The target is dTDP-4-dehydrorhamnose 3,5-epimerase.

Target sequence: MGQIELGKPLAVEATPIPGFLRIDLTVHGDNRGWFKENWQREKMLALGLPDFGPVQNNISFNNEVGVTRGIHAEPWDKFVSVATGRVFGAWVDLREGPSFGAVYTCEIDPSVAVFVPRGVGNAYQTLEPGTAYTYLVNDHWSAEARYTFLNLADETANVPWPIPLTEAILSDKDRAHPRLADVTPFPSPAAGS

Starting minibinder sequence: SLTYEEKFEQAVEQAVKHWKRLLKRSGGKLAKFPKAKLSDEELIEYSREKLKYIFDVHGIKLR

Folding the sequences together gives this model.
């Protein structure tokens, strides 16, 4: 609560990852807490976000500081925010193309959101206990979908995790992902896709 | 202010620069990727094609 910037203008910034957007959210606070619209379609379109048609909302609750998840590139777009808490966000472009391996990082608290295009690797590390990480997606999980993964510790991407991964809380699966040179890039459809 | 076409070409230039820097920074580990073998002209055209797809697919506007 005390580190959330209140009253920021709703705004969007481009990043070094093509199509990935960092979003400032207006948060209104008083003696009871705070309110934000989080996702309001017409205002997001006016900012220049794609009309990406979200169909599902996912929530991951994280008990502790240092919970680290990623790096996962999925075949759907994401609008990512936190309901409470704070994360260090990291993104690595895993799309086949000239931006493959591009890295962006920023902290996300309730006053920040990001738009993550499909094929961009998504990851976060919690900086507060009880962090509720939320995201809207425009497709559902399926066994037939293609997923692309990158190791959180990849030395080429070299994500500057605030808490060293040796001290962080990772799943076994997230410890076992390939390094960047061994990743099959997320497909870039040819004509007719 | 820059036109859409000018902003798009700037994004192409930045992507080409990024790839060349990444290839060097990886110590050559990414040299096995097919695009590592493109001439400068080929890399620019490849980058144009891929960025056009990315922006078109998502309806992203360069403002």
């Amino acid at each position: 609560m005390g580190q959330i910037e209140l009253g920021k203008p709703l705004a969007v910034e481009a990043t070094p990852i093509p199509g990935f957007l960092r979003i400032d959210l207006t948060v209104h606070g008083d003696n009871r807490g705070w309110f934000k619209e989080n996702w309001q379609r017409e205002k997001m379109l006016a900012l220049g976000l794609p009309d990406f048609g979200p169909v599902q909302n996912n929530i991951s609750f994280n008990n502790e500081v240092g919970v680290t998840r990623g790096i996962h590139a999925e075949p759907w777009d994401k609008f990512v925010s936190v309901a409470t808490g704070r994360v260090f966000g990291a993104w690595v472009d895993l799309r086949e193309g000239p931006s493959f391996g591009a890295v962006y990082t920023c902290e996300i608290d309730p006053s920040v959101a990001v738009f993550v295009p499909r094929g961009v690797g998504n990851a976060y590390q919690t900086l507060e206990p009880g962090t509720a990480y939320t995201y809207l997606v425009n497709d559902h999980w399926s066994a037939e979908a293609r997923y692309t993964f990158l190791n959180l510790a990849d030395e080429t991407a070299n994500v500057p995790w605030p808490i060293p991964l040796t001290e962080a809380i990772l799943s076994d699966k997230d410890r076992a992902h390939p390094r960047l040179a061994d990743v099959t890039p997320f497909p870039s459809p040819a004509a007719g896709s | 202010s820059l036109t859409y076409e000018e902003k798009f070409e700037q994004a192409v230039e930045q992507a080409v620069k990024h790839w060349k820097r990444l290839l060097k920074r990886s110590g050559g580990k990414l040299a096995k990727f097919p695009k590592a073998k493109l001439s400068d002209e080929e890399l620019i055209e490849y980058s144009r094609e891929k960025l056009k797809y990315i922006f078109d697919v998502h309806g992203i506007k360069l403002r």

All structures and binding changes described here are predictions from a computational model, not measurements.

## Trial 1: K29R and S47G

The starting design is the first template, the running best on which replacements are made. Its loop residue K29 forms a salt bridge with target E155, and S47, in helix 2, rests against target P98. Together, K29R and S47G are predicted to strengthen binding, and both are kept. R29 lies against target E155 and hydrogen-bonds to T156, while G47 only grazes P98. Arginine's broad hydrogen-bonding group may suit this site, but neither replacement is tested alone.

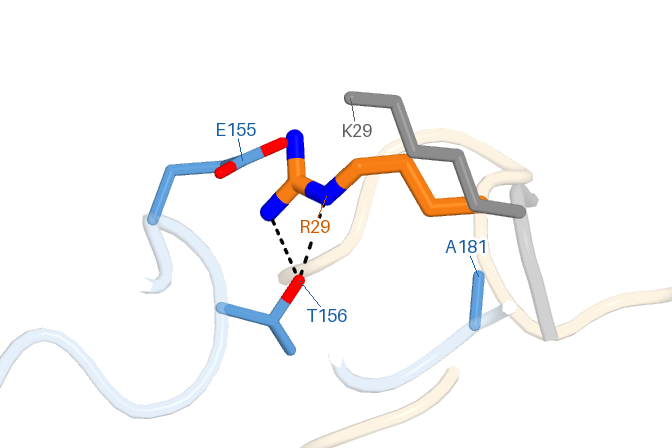
K29R beside target E155, T156 and A181, with the old side chain gray, the new one orange and target residues blue. Here and below, any dashes link polar atoms that lie close in one sampled model; the text counts only contacts that most of the models share.

## Trial 2: S26D and R29P

Binder S26, in helix 1, brushes target T156, the hydrogen-bond partner of R29. With S26D and R29P, predicted affinity decreases sharply. No reliable pose emerges, though proline cannot donate arginine's hydrogen bond, and aspartate may be repelled by target E155.

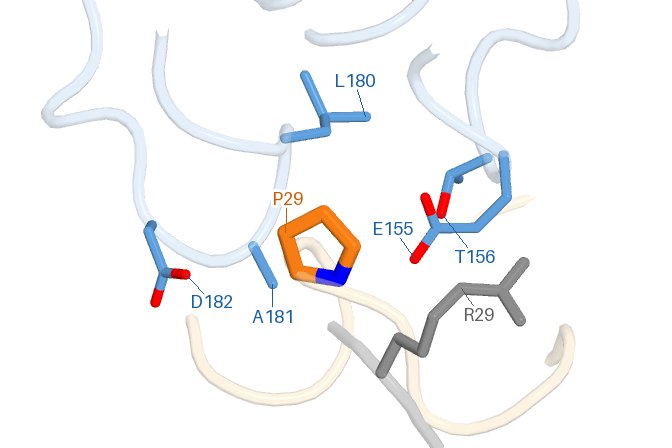
R29P overlaid on the template's pose, near target E155, T156 and L180.

## Trial 3: H18F and L30N

H18, in helix 1, hydrogen-bonds to the backbone of target F100 and A102, while loop residue L30 contacts target L180 and A181. H18F with L30N brings a large predicted loss. The binder cannot be placed confidently. Plausibly, phenylalanine forfeits the hydrogen bonds and polar asparagine suits the hydrophobic patch poorly.

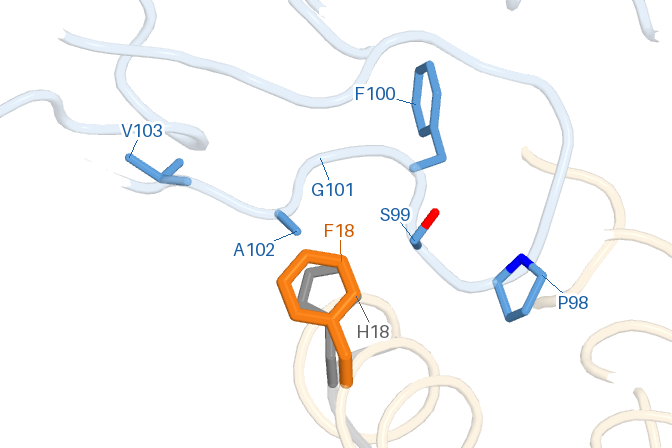
H18F overlaid on the template's pose, along target P98 to V103.

## Trial 4: A11V and G47S

A11V alters a helix 1 residue with no steady target contact, and G47S restores serine where glycine skims target P98. Predicted affinity increases, and this variant becomes the template. S47 again sits against P98, while V11 still lacks a steady partner. Elsewhere, binder K50 gains a hydrogen bond to the backbone of target P189, and binder H58 gains one to target R95. Replacing flexible glycine may steady helix 2, although valine's share cannot be separated.

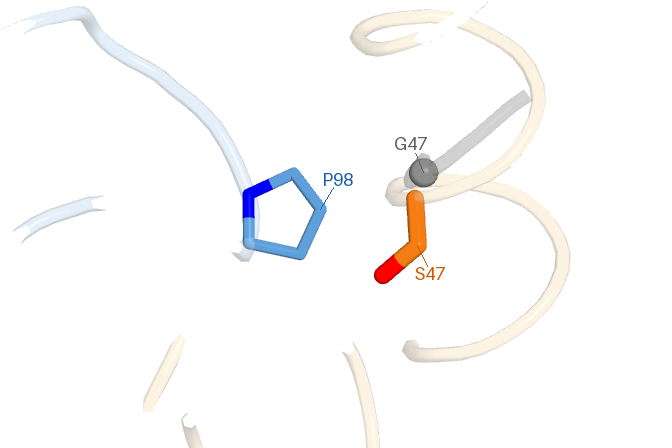
G47S beside target P98.

## Trial 5: S47W and I54W

In helix 2, S47 touches target P98 and I54 touches target R95. Tryptophan at both positions is predicted to weaken binding. W47 covers target G97 and P98, and W54 reaches widely, hydrogen-bonding to target S188 and the E96 backbone. However, the binder shifts, and its H18 loses the bond to target A102. Accommodating the bulky rings seems to cost more than their contacts return.

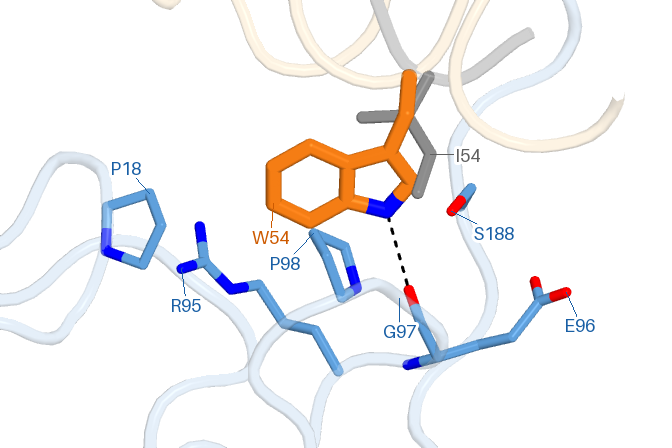
I54W with the template overlaid on the new pose, near target P18, R95, E96 and S188.

## Trial 6: A15T and R63Q

A15, in helix 1, lies against target P98, whereas the binder's terminal R63 has no lasting contact. A large predicted loss follows A15T and R63Q. T15 touches target P98 and S99, and Q63 grazes target L47 and G48, but binder H18 loses its hydrogen bonds to the target backbone. Branched threonine may crowd this region enough to displace the histidine one helical turn away.

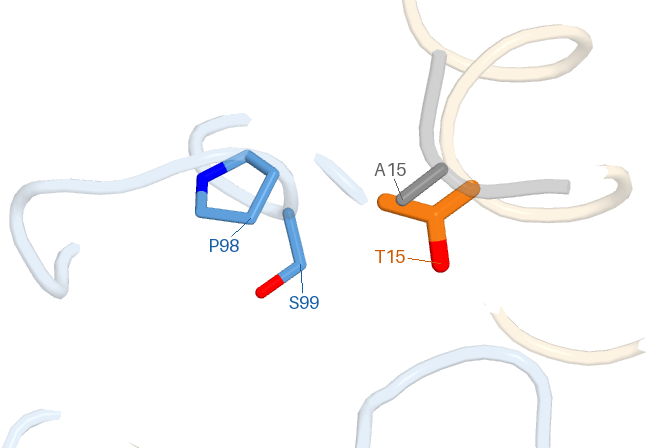
A15T beside target P98 and S99.

## Trial 7: H18N and I54Y

H18N replaces the histidine bonded to target F100 and A102, and I54Y the isoleucine against target R95. The pair is predicted to weaken binding greatly. Y54 hydrogen-bonds to R95 and meets target P189, but N18 only brushes target P16 and A102. Asparagine is polar, yet probably too short to reproduce histidine's bonds.

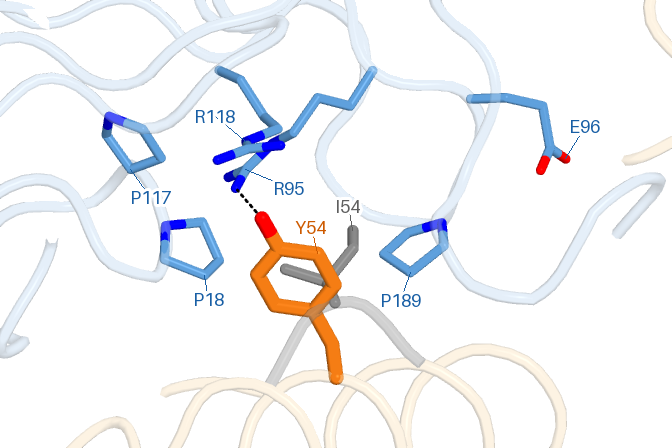
I54Y among target P18, R95, R118 and P189.

## Trial 8: K35P and K50I

Binder K35, in the loop, forms a salt bridge with target E96. Binder K50 lies along target E96 and G97 and bonds to the P189 backbone. Predicted affinity decreases with K35P and K50I. P35 makes no steady contact, and I50 settles against target G97, P98 and A190. These nonpolar contacts apparently fail to compensate for removing positive charge near acidic E96.

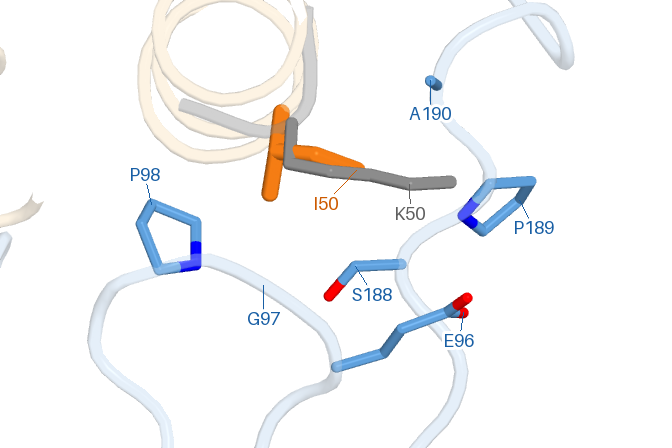
K50I near target E96, G97, P98, P189 and A190.

## Trial 9: L51V and I54P

Within helix 2, L51 contacts target P18 and P98, and I54 contacts target R95. L51V and I54P produce a large predicted loss. Without a dependable pose, the explanation rests on general chemistry: proline tends to break helices, and valine has less reach than leucine.

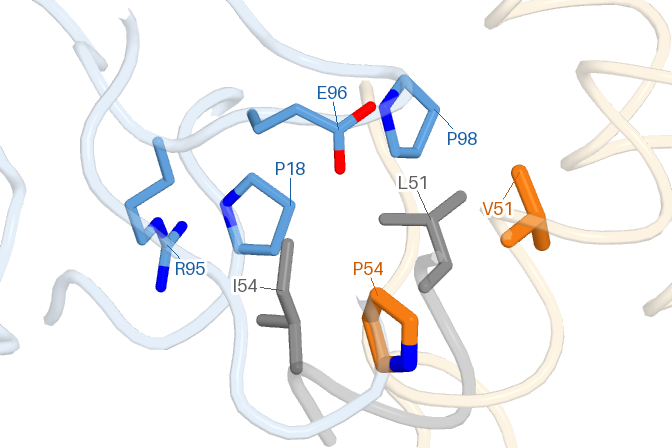
L51V and I54P with target P18, R95, E96 and P98.

## Trial 10: L30F and K32V

In the binder's loop, L30 meets target L180 and A181, while K32 bonds to the A181 backbone and pairs with target D182. Predicted affinity falls steeply with L30F and K32V. The complex is too uncertain to assign contacts, but valine cannot form the salt bridge, and phenylalanine may fit leucine's site poorly.

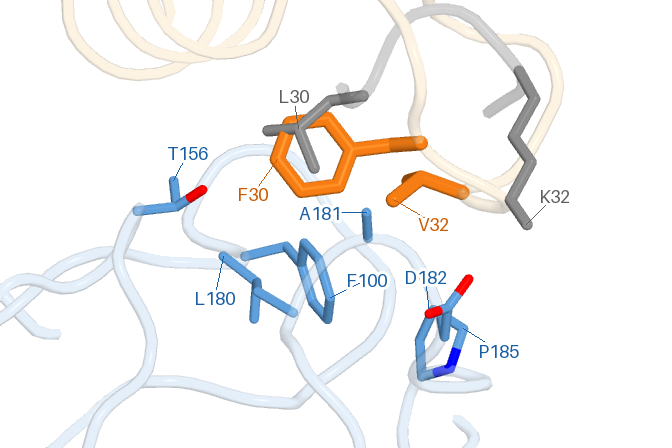
L30F and K32V with target L180, A181 and D182.

## Trial 11: L30I and Y46F

L30I reshapes the side chain against target L180 and A181. Y46F removes the hydroxyl from a helix 2 tyrosine that hydrogen-bonds to target E96 and the G97 backbone. The result is a large predicted loss. I30 retains only A181, and F46 touches G97 without hydrogen bonds. Binder L22 also loses contact with target G101 and T156. Leucine's shape, tyrosine's hydroxyl or both appear to matter.

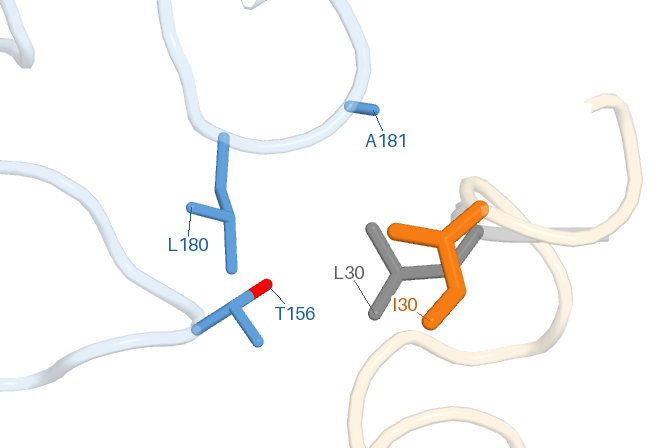
L30I near target T156, L180 and A181.

## Trial 12: H18N and K35N

Asparagine replaces both binder H18, which bonds to target F100 and A102, and binder K35, which pairs with target E96. Binding is predicted to weaken substantially. N18 has no steady contact, and N35 only skims target G97 and P98. Binder K50 takes up a salt bridge with E96, seemingly too little to offset what the shorter side chains give up.

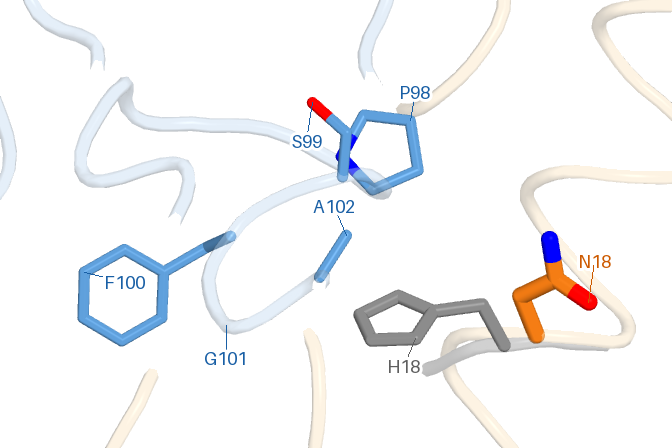
H18N along target P98 to A102.

## Trial 13: K35N and F55W

Besides pairing with target E96, binder K35 touches target G97 and F100, while F55, in helix 2, lightly meets target P18. K35N with F55W greatly decreases predicted affinity. N35 again makes only glancing contact, W55 finds no steady partner, and binder Y46 loses its bond to E96. The lysine may help organize the polar contacts there, although a cost from tryptophan remains possible.

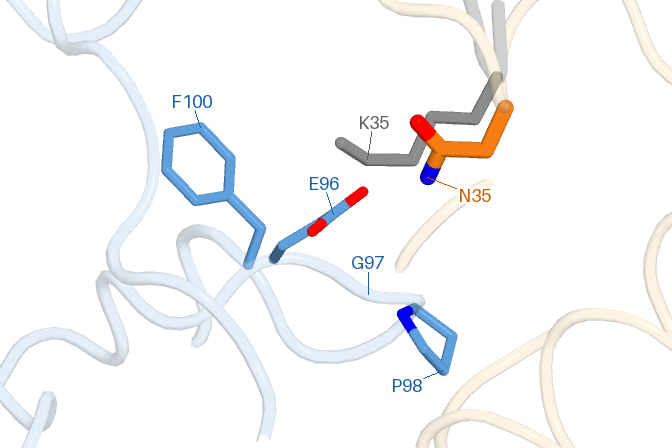
K35N near target E96, G97, P98 and F100.

## Trial 14: R25A and Y46F

R25, in helix 1, hydrogen-bonds to the backbone of target T156, and binder Y46 bonds to target E96 and G97. Combining R25A and Y46F gives a large predicted loss. No trustworthy pose is found, perhaps because both helices lose hydrogen-bonding groups at once.

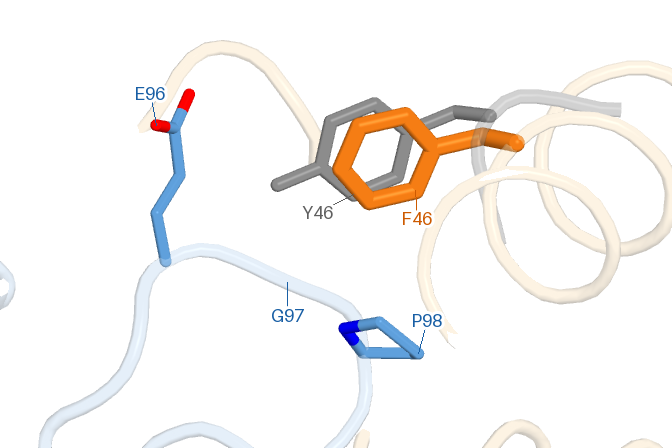
Y46F with target E96, G97 and P98.

## Trial 15: L51F and I54L

L51F enlarges the side chain against target P18 and P98, and I54L moves the branch point of the one against target R95. These replacements are predicted to weaken binding severely. The binder's placement is uncertain, so contacts offer no explanation. Both residues remain hydrophobic, which suggests that shape matters at one or both sites.

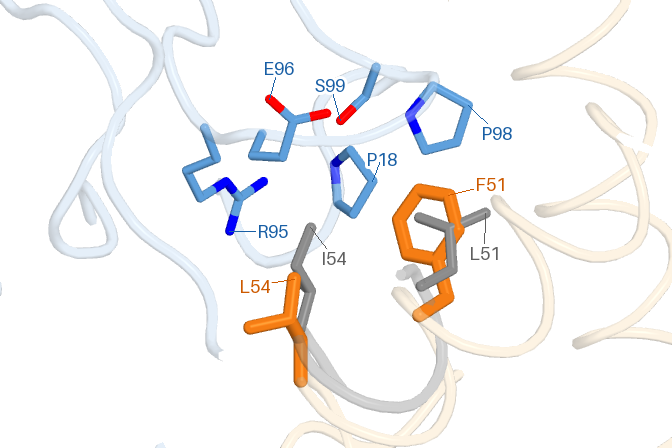
L51F and I54L overlaid on the template's pose, near target P18, R95 and P98.

## The final design

The best design is the template from trial 4, with a large predicted gain over the start. It carries A11V and K29R, with the original S47 restored.

Final sequence: SLTYEEKFEQVVEQAVKHWKRLLKRSGGRLAKFPKAKLSDEELIEYSREKLKYIFDVHGIKLR

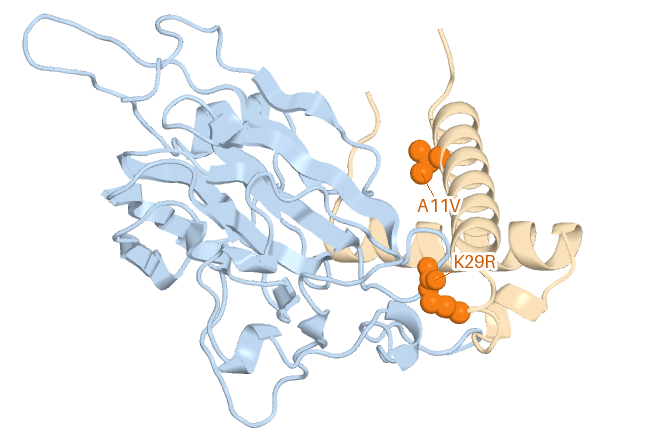
The final complex, with the target pale blue, the binder pale orange and the side chains from A11V and K29R as orange spheres.

## What the predictions favor

Because replacements come in pairs, individual preferences are inferences. The predictions favor a binder that holds the target's R95 to A102 segment through well-placed polar groups: histidine at binder position 18 for the backbone of F100 and A102, and lysines at 35 and 50 with tyrosine at 46 around target E96 and G97. Small side chains, binder A15 and S47, suit target P98.

Nearby, the predictions favor binder arginines at 25 and 29 for target T156 and E155, leucine at 30 for target L180 and A181, and lysine at 32 for target D182. Binder L51 and I54 supply aliphatic surfaces against target P18, P98 and R95.

They disfavor proline at the loop and helix positions tried, removal of these hydrogen-bonding or charged groups, and added bulk on the contacting face of helix 2. Even conservative hydrophobic exchanges warrant caution, and new contacts bring no assured gain in predicted affinity when established ones are displaced.